Reading a nanobody interface on ClpS

A histidine on a helix, close to aromatic side chains and an acidic loop, marks the site on this target, a ClpS core domain-containing adaptor protein from Bacteroidota.

Target sequence: MDLNPEEQEIGKVDVLASKEHQIILHNDDVNTFDHVINCLIRYCEHTLEQAEQCAYIVHYKGKCVVKTGSFEDLEPRCTSLLKAGLSAELV

Starting nanobody: EVQLVESGGGLVQPGRSLTLSCAASGFSIDSLAMGWYRQAPGKQRELVAAIFRGYTQYADSVKGRFTISRDNAKNSIYLQMNSLRPEDTALYYCAATKFNSEEPSYWGQGTQVTVSS

Co-folded model of the target and the binder:
Amino acid sequence: MDLNPEEQEIGKVDVLASKEHQIILHNDDVNTFDHVINCLIRYCEHTLEQAEQCAYIVHYKGKCVVKTGSFEDLEPRCTSLLKAGLSAELV
Amino acid sequence: EVQLVESGGGLVQPGRSLTLSCAASGFSIDSLAMGWYRQAPGKQRELVAAIFRGYTQYADSVKGRFTISRDNAKNSIYLQMNSLRPEDTALYYCAATKFNSEEPSYWGQGTQVTVSS
């Protein structure tokens, strides 16, 4: 008696979740802090505090995961970051 | 023209305190990563403390003794140095670093701190 109907459907959810992706923002030497922060707010829906923290992490640690989600959600966001001149990648 | 002007250095006895100040002009301190660096004789210049808006970090050797702060109205940063030790003796520099730069783009002239009996 260890499984319920919701747990039996976990396998199907796990298959969909196995497609979870990340946007990683990398160092670059051409953007200002303000530009990076504004892009994260606009394209990744960060609060100001989240965007500032990510910019700080990228500056000192070299990269930061800025969003997770499905490919369909992240691909247009990553494209927007790239068009804005940021060094973003979707993995 | 960007300028960083440090002040507040001096000769103090071990265990005492000093406050360093750095007045910035030509840019807003909120737009860059601000920091204090120091260079002791025969040593490489090292980061002591850094501040970007609400985020700070410190070298391990100064944690708990030094505090970096900012005053946006004066466009200035400060370094409160408590419980000073002889190994804190160095030329202390204010510096400003652009996003992602590995090295600061702007440096002050430095202010000497000497901790000695």

All structures and outcomes here are computed, so read every effect on binding as a prediction. Each variant changes the nanobody and is compared with the reference, the best design so far, beginning with the starting sequence.

How does p.Tyr55Phe + p.Gln57Glu, in CDR2, fare?

Result: It scores about level with the reference. Phe55 still lies against target Glu52, Gln53 and Tyr56 but, lacking a hydroxyl, loses the hydrogen bond to the backbone of target Glu49. Glu57 leaves target Tyr60 to hydrogen-bond with Tyr56. The effects may be small or may cancel.

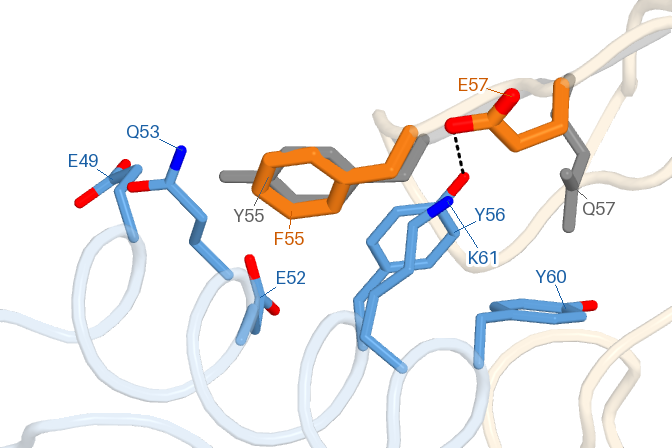
The p.Tyr55Phe + p.Gln57Glu changes, with old side chains gray, new ones orange, and target residues including Glu49, Tyr56 and Tyr60 blue. These views use one predicted model apiece and draw its polar contacts as dashes; the text follows the consensus of the predictions, so the two can differ.

What does p.Asn100Leu do in CDR3?

Result: The variant scores far below the reference. Binder Asn100 rests against target Asn27 and Asp28, hydrogen-bonds to the Asp28 backbone, and bonds through its own backbone to target His59. With leucine, the nanobody cannot be placed reliably. A bulky nonpolar group probably suits this polar loop poorly.

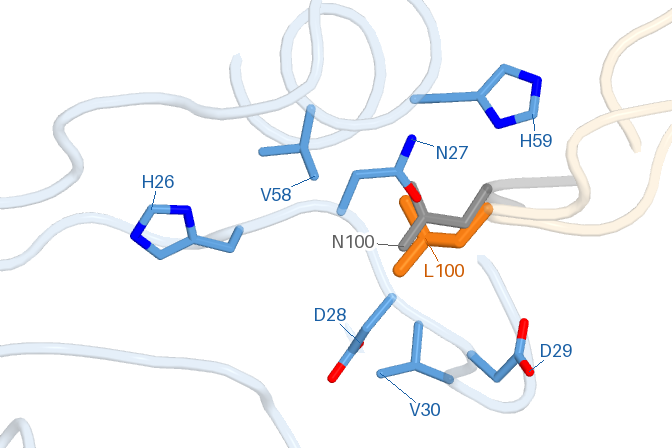
The p.Asn100Leu change beside target Asn27, Asp28 and His59.

What follows from p.Phe52Val in CDR2?

Result: It falls far below the reference. The binder's Phe52 ring lies against target Phe33, Ile37 and Tyr56, a hydrophobic patch. Valine gives no dependable model of the complex; although nonpolar, it is presumably too short to span that surface.

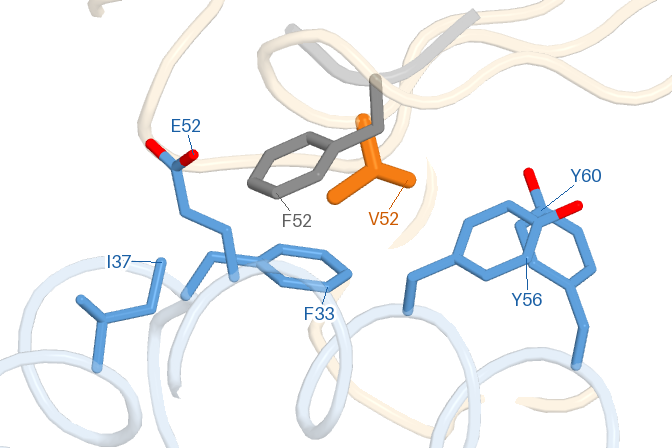
The p.Phe52Val change with target Phe33, Ile37 and Tyr56.

How does p.Gln57Arg compare?

Result: The two designs score about the same. Arginine leans on target Tyr60 as glutamine does, so the added positive charge appears to offer little at this CDR2 position.

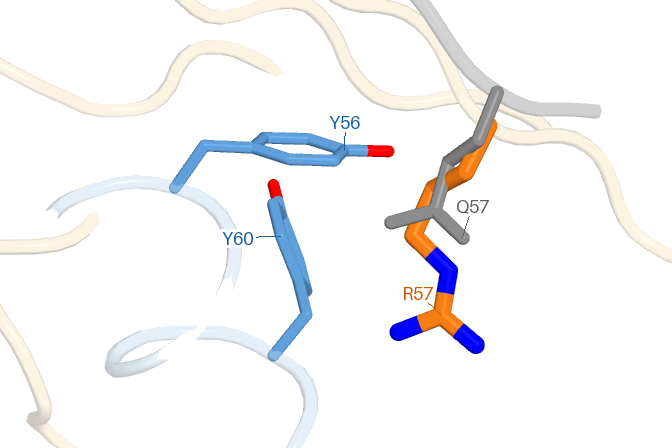
The p.Gln57Arg change near target Tyr56 and Tyr60.

What happens with p.Tyr55Leu?

Result: This variant scores above the reference and replaces it. Leu55 keeps the contacts with target Glu52, Gln53 and Tyr56 while giving up the hydrogen bond to the Glu49 backbone. That bond seems dispensable, and a compact aliphatic side chain may settle against the helix more comfortably than a ring.

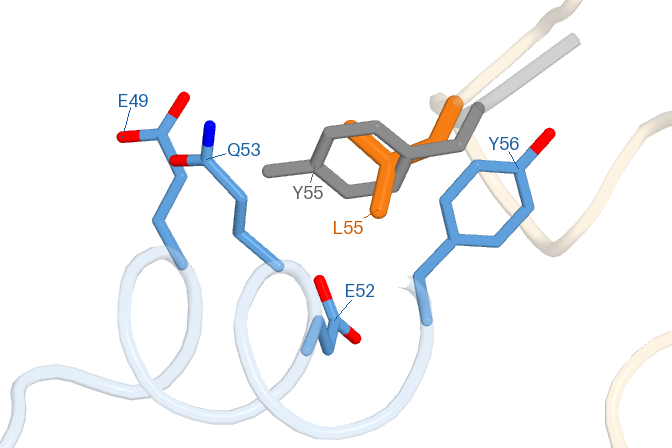
The p.Tyr55Leu change with target Glu49, Glu52, Gln53 and Tyr56.

Where does p.Ser31Leu + p.Phe52Leu land?

Result: Far below the reference, with no trustworthy placement on the target. In CDR1, binder Ser31 only grazes target Phe33, whereas binder Phe52 covers the hydrophobic patch. Losing the ring is the likelier cause, though the paired changes cannot be separated.

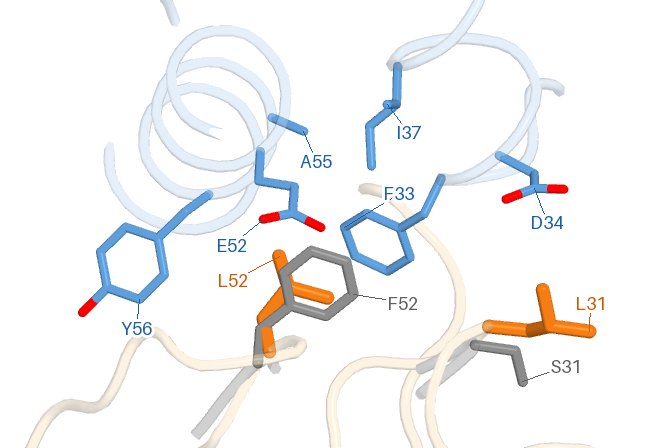
The p.Ser31Leu + p.Phe52Leu changes near target Phe33, Asp34, Ile37 and Tyr56.

What does p.Phe52Val do now that the binder carries Leu55?

Result: Again it scores far below the reference, and the complex is uncertain. Leucine at position 55 evidently does not make up for removing the ring that meets target Phe33, Ile37 and Tyr56.

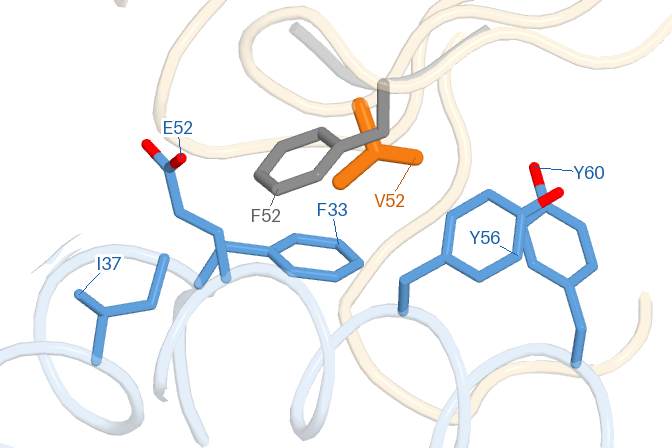
The p.Phe52Val change among target Phe33, Ile37, Glu52 and Tyr56.

What is the effect of p.Asp30Asn in CDR1?

Result: It scores roughly even with the reference. Neither side chain makes lasting contact with the target, which may be why removing the charge matters little.

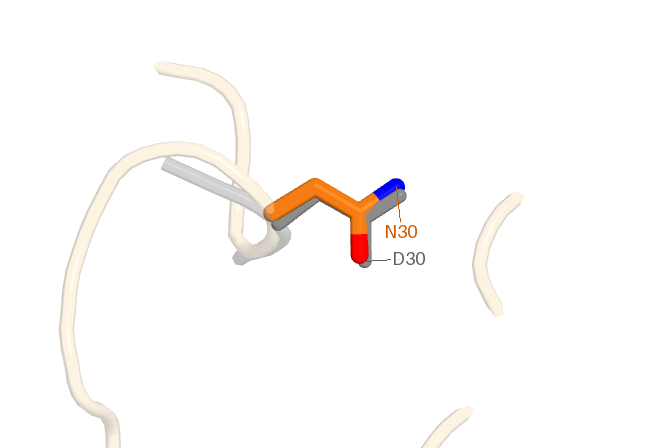
The p.Asp30Asn change, with no target residue close enough to draw.

How does p.Ala50Phe fare in CDR2?

Result: The design drops far below the reference. The methyl group of binder Ala50 sits against target Tyr60, and phenylalanine leaves no reliable arrangement to inspect. There is probably too little room for a ring.

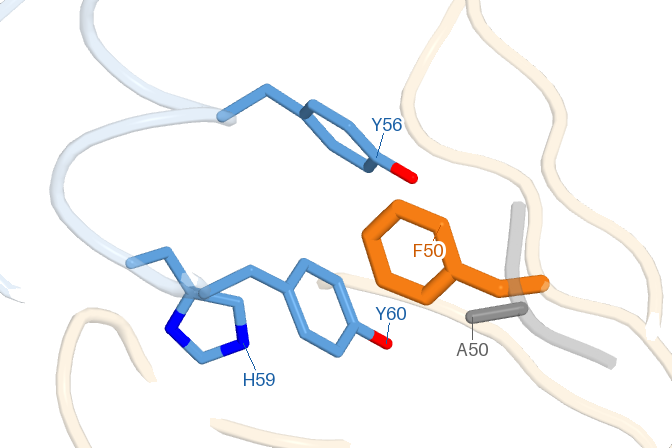
The p.Ala50Phe change beside target Tyr56, His59 and Tyr60.

What comes of p.Ser31Arg?

Result: It scores on a par with the reference. Where serine brushes target Phe33, arginine forms a salt bridge with target Asp34, and binder Phe52 also picks up target Glu52. The cost of ordering and desolvating a long charged side chain may offset the new pairing.

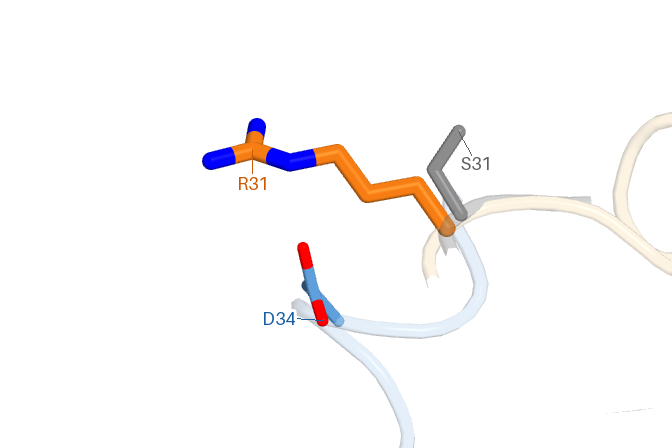
The p.Ser31Arg change with target Asp34.

How does p.Thr97Leu, in CDR3, compare?

Result: This one scores below the reference. Both threonine and leucine lie against target His59, so the contacts do not explain the drop. A smaller, polar side chain may simply fit better beside the histidine.

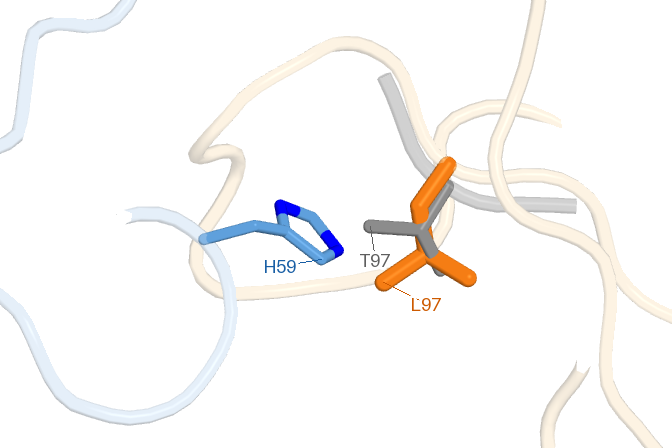
The p.Thr97Leu change next to target His59.

What does p.Leu32Trp + p.Ala33Ile do in CDR1?

Result: The pair scores about level with the reference. Binder position 32 loses its faint touch on target Phe33, while binder Ile33 keeps that residue and also reaches target Tyr56, His59 and Tyr60. Binder Ser31 gains a hydrogen bond to target Asp34, and binder Gln57 switches its bond from target Tyr56 to Tyr60. More contact need not mean stronger predicted binding.

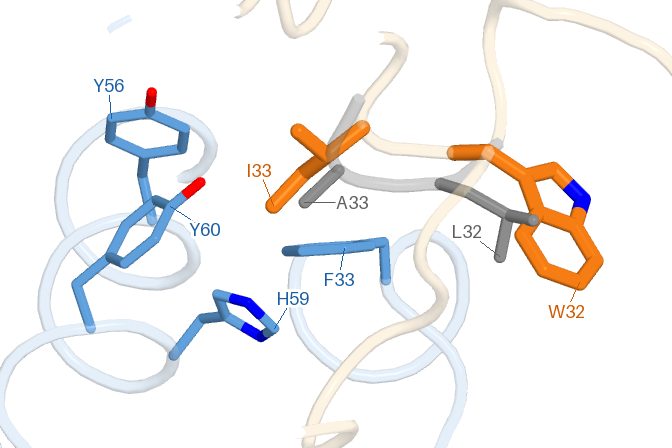
The p.Leu32Trp + p.Ala33Ile changes with target Phe33, Tyr56, His59 and Tyr60.

Where does p.Ser101Arg + p.Ser105Asp, in CDR3, land?

Result: It scores above the reference, and both changes carry forward. Arg101 brushes target Asp29 as well as His59, which serine already grazes. Position 105 has no settled target contact before or after, and binder Phe52 gains target Glu52. A positive charge near the acidic loop may help, but neither change can be credited alone.

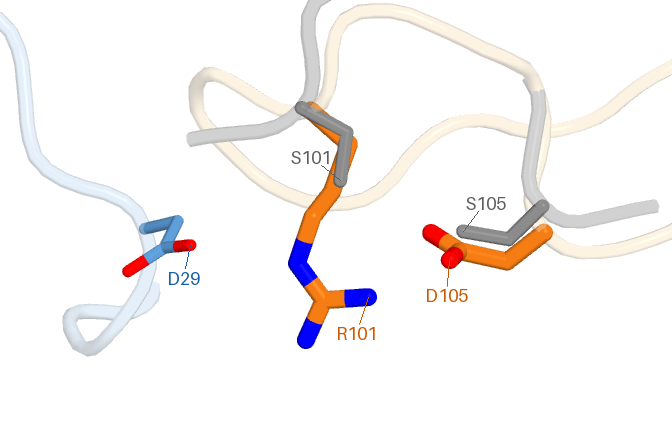
The p.Ser101Arg + p.Ser105Asp changes with target Asp29.

What happens with p.Asn100Gly?

Result: The variant scores far above the reference and takes its place. Asparagine's packing and its bond to the target Asp28 backbone disappear. Gly100 keeps the backbone hydrogen bond to target His59 and adds another to Asn27, while binder Phe99 now meets target Asp28. Having no side chain and a flexible backbone, glycine probably lets CDR3 nestle closer, consistent with leucine's poor showing here.

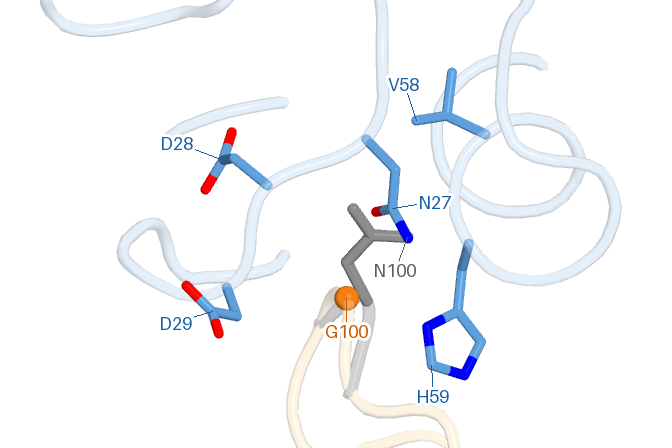
The p.Asn100Gly change beside target Asn27, Asp28 and His59.

What is the effect of p.Gln57Asp?

Result: It scores much like the reference. Glutamine hydrogen-bonds to target Tyr56 and rests on Tyr60, whereas the shorter aspartate only skims Tyr56. Those contacts apparently contribute little.

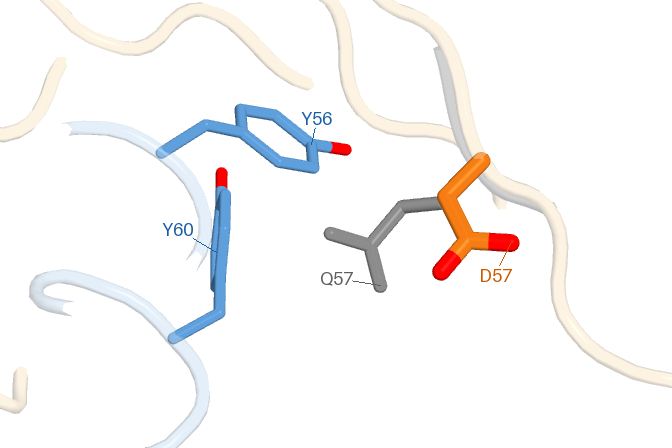
The p.Gln57Asp change near target Tyr56 and Tyr60.

How does p.Phe99Trp + p.Arg101His fare?

Result: Variant and reference score about equally. Like phenylalanine, Trp99 fills the pocket lined by target Asp28, Asn31, Thr32, Phe33, Val36, Ala55, Val58 and His59, and it adds hydrogen bonding to Asp28. His101 lies against target Asp29, and binder Gln57 gains a backbone hydrogen bond to target Tyr56. The pocket seems to accept either ring, though one change could mask the other.

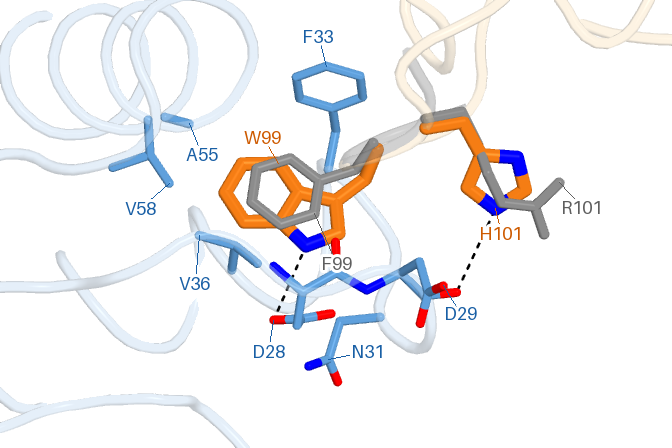
The p.Phe99Trp + p.Arg101His changes with target Asp28, Asp29, Phe33 and Val36.

What follows from p.Lys98His in CDR3?

Result: It roughly ties with the reference. Either side chain makes only glancing contact with target Phe33 and His59. Binder Gln57 slips off target Tyr60 at no evident cost.

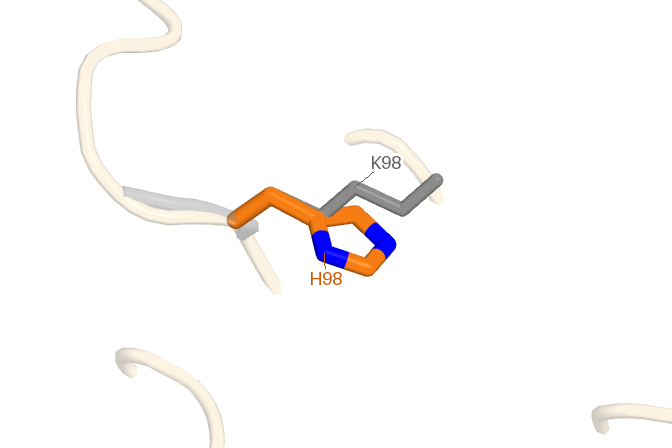
The p.Lys98His change, with no target residue near enough to show.

What does p.Arg53Tyr do in CDR2?

Result: It scores far below the reference. Arginine forms salt bridges with target Asp34 and Glu52; tyrosine lies against both, plus Ile37 and Leu48, but cannot pair with their charges. The nanobody also shifts: its Ser31 meets target Thr32 and the Phe33 backbone, its Phe52 trades target Ile37 for Tyr60, and its Gln57 and Thr97 lose target Tyr60 and His59, respectively. The salt bridges probably help hold the binder's orientation.

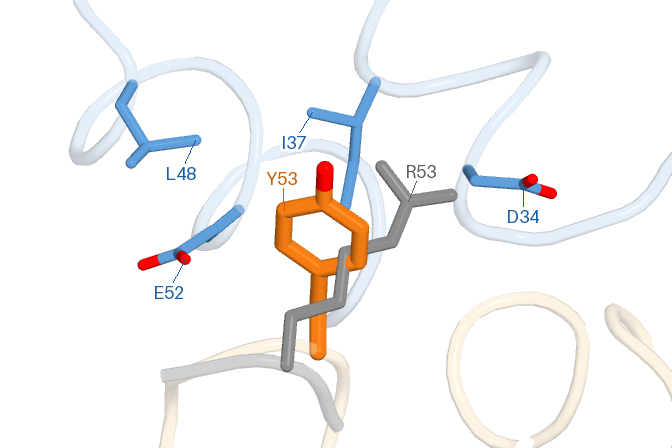
The p.Arg53Tyr change, with the old binder laid onto the new pose, beside target Asp34, Ile37, Leu48 and Glu52.

How does p.Phe52Ala compare?

Result: Alanine puts the design far below the reference. It retains target Phe33 but loses Ile37, Glu52 and Tyr56. Binder Arg53 reaches target Ile37 and binder Arg101 settles on target Asp29, apparently without compensating for the missing ring.

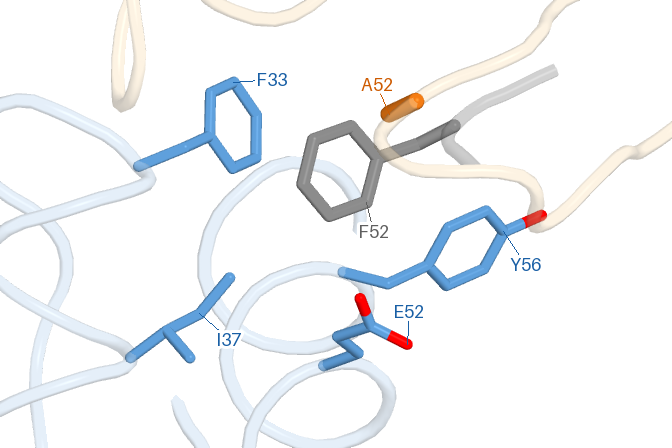
The p.Phe52Ala change with target Phe33, Ile37, Glu52 and Tyr56.

The best design overall carries p.Tyr55Leu + p.Asn100Gly + p.Ser101Arg + p.Ser105Asp. It scores far above the starting nanobody, and its interface is modelled with confidence.

Final sequence: EVQLVESGGGLVQPGRSLTLSCAASGFSIDSLAMGWYRQAPGKQRELVAAIFRGLTQYADSVKGRFTISRDNAKNSIYLQMNSLRPEDTALYYCAATKFGREEPDYWGQGTQVTVSS

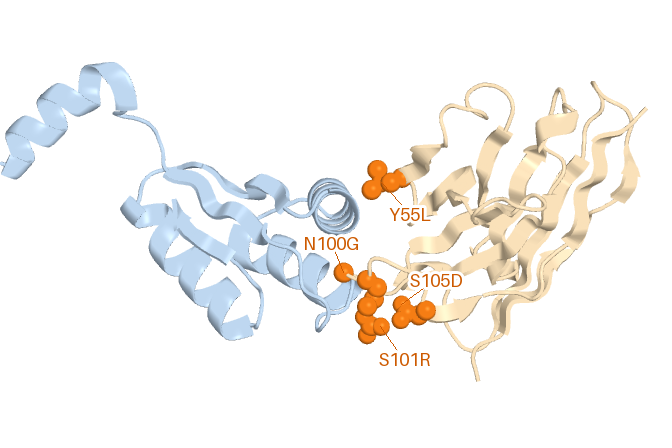
The whole final complex, with the target pale blue, the binder pale orange and side chains that differ from the start as orange spheres.

The predictions favor a binder anchored by aromatic rings: Phe52 across target Phe33, Ile37 and Tyr56, and Phe99 in the pocket between the target's loop and helices, where tryptophan may also serve. They favor Arg53 to pair with target Asp34 and Glu52, leucine at binder position 55 against the helix, and glycine at binder position 100, whose backbone bonds to target Asn27 and His59. Binder Arg101 and Asp105 are favored as a pair.

On the binder, the models argue against shrinking Phe52, replacing the charge of Arg53 with a neutral ring, or putting bulky nonpolar groups at positions 50, 97 and 100, which face target Tyr60, His59 and the acidic loop. Binder positions 30, 31, 57 and 98 look more permissive, and extra contacts from CDR1 bring no clear gain in predicted binding.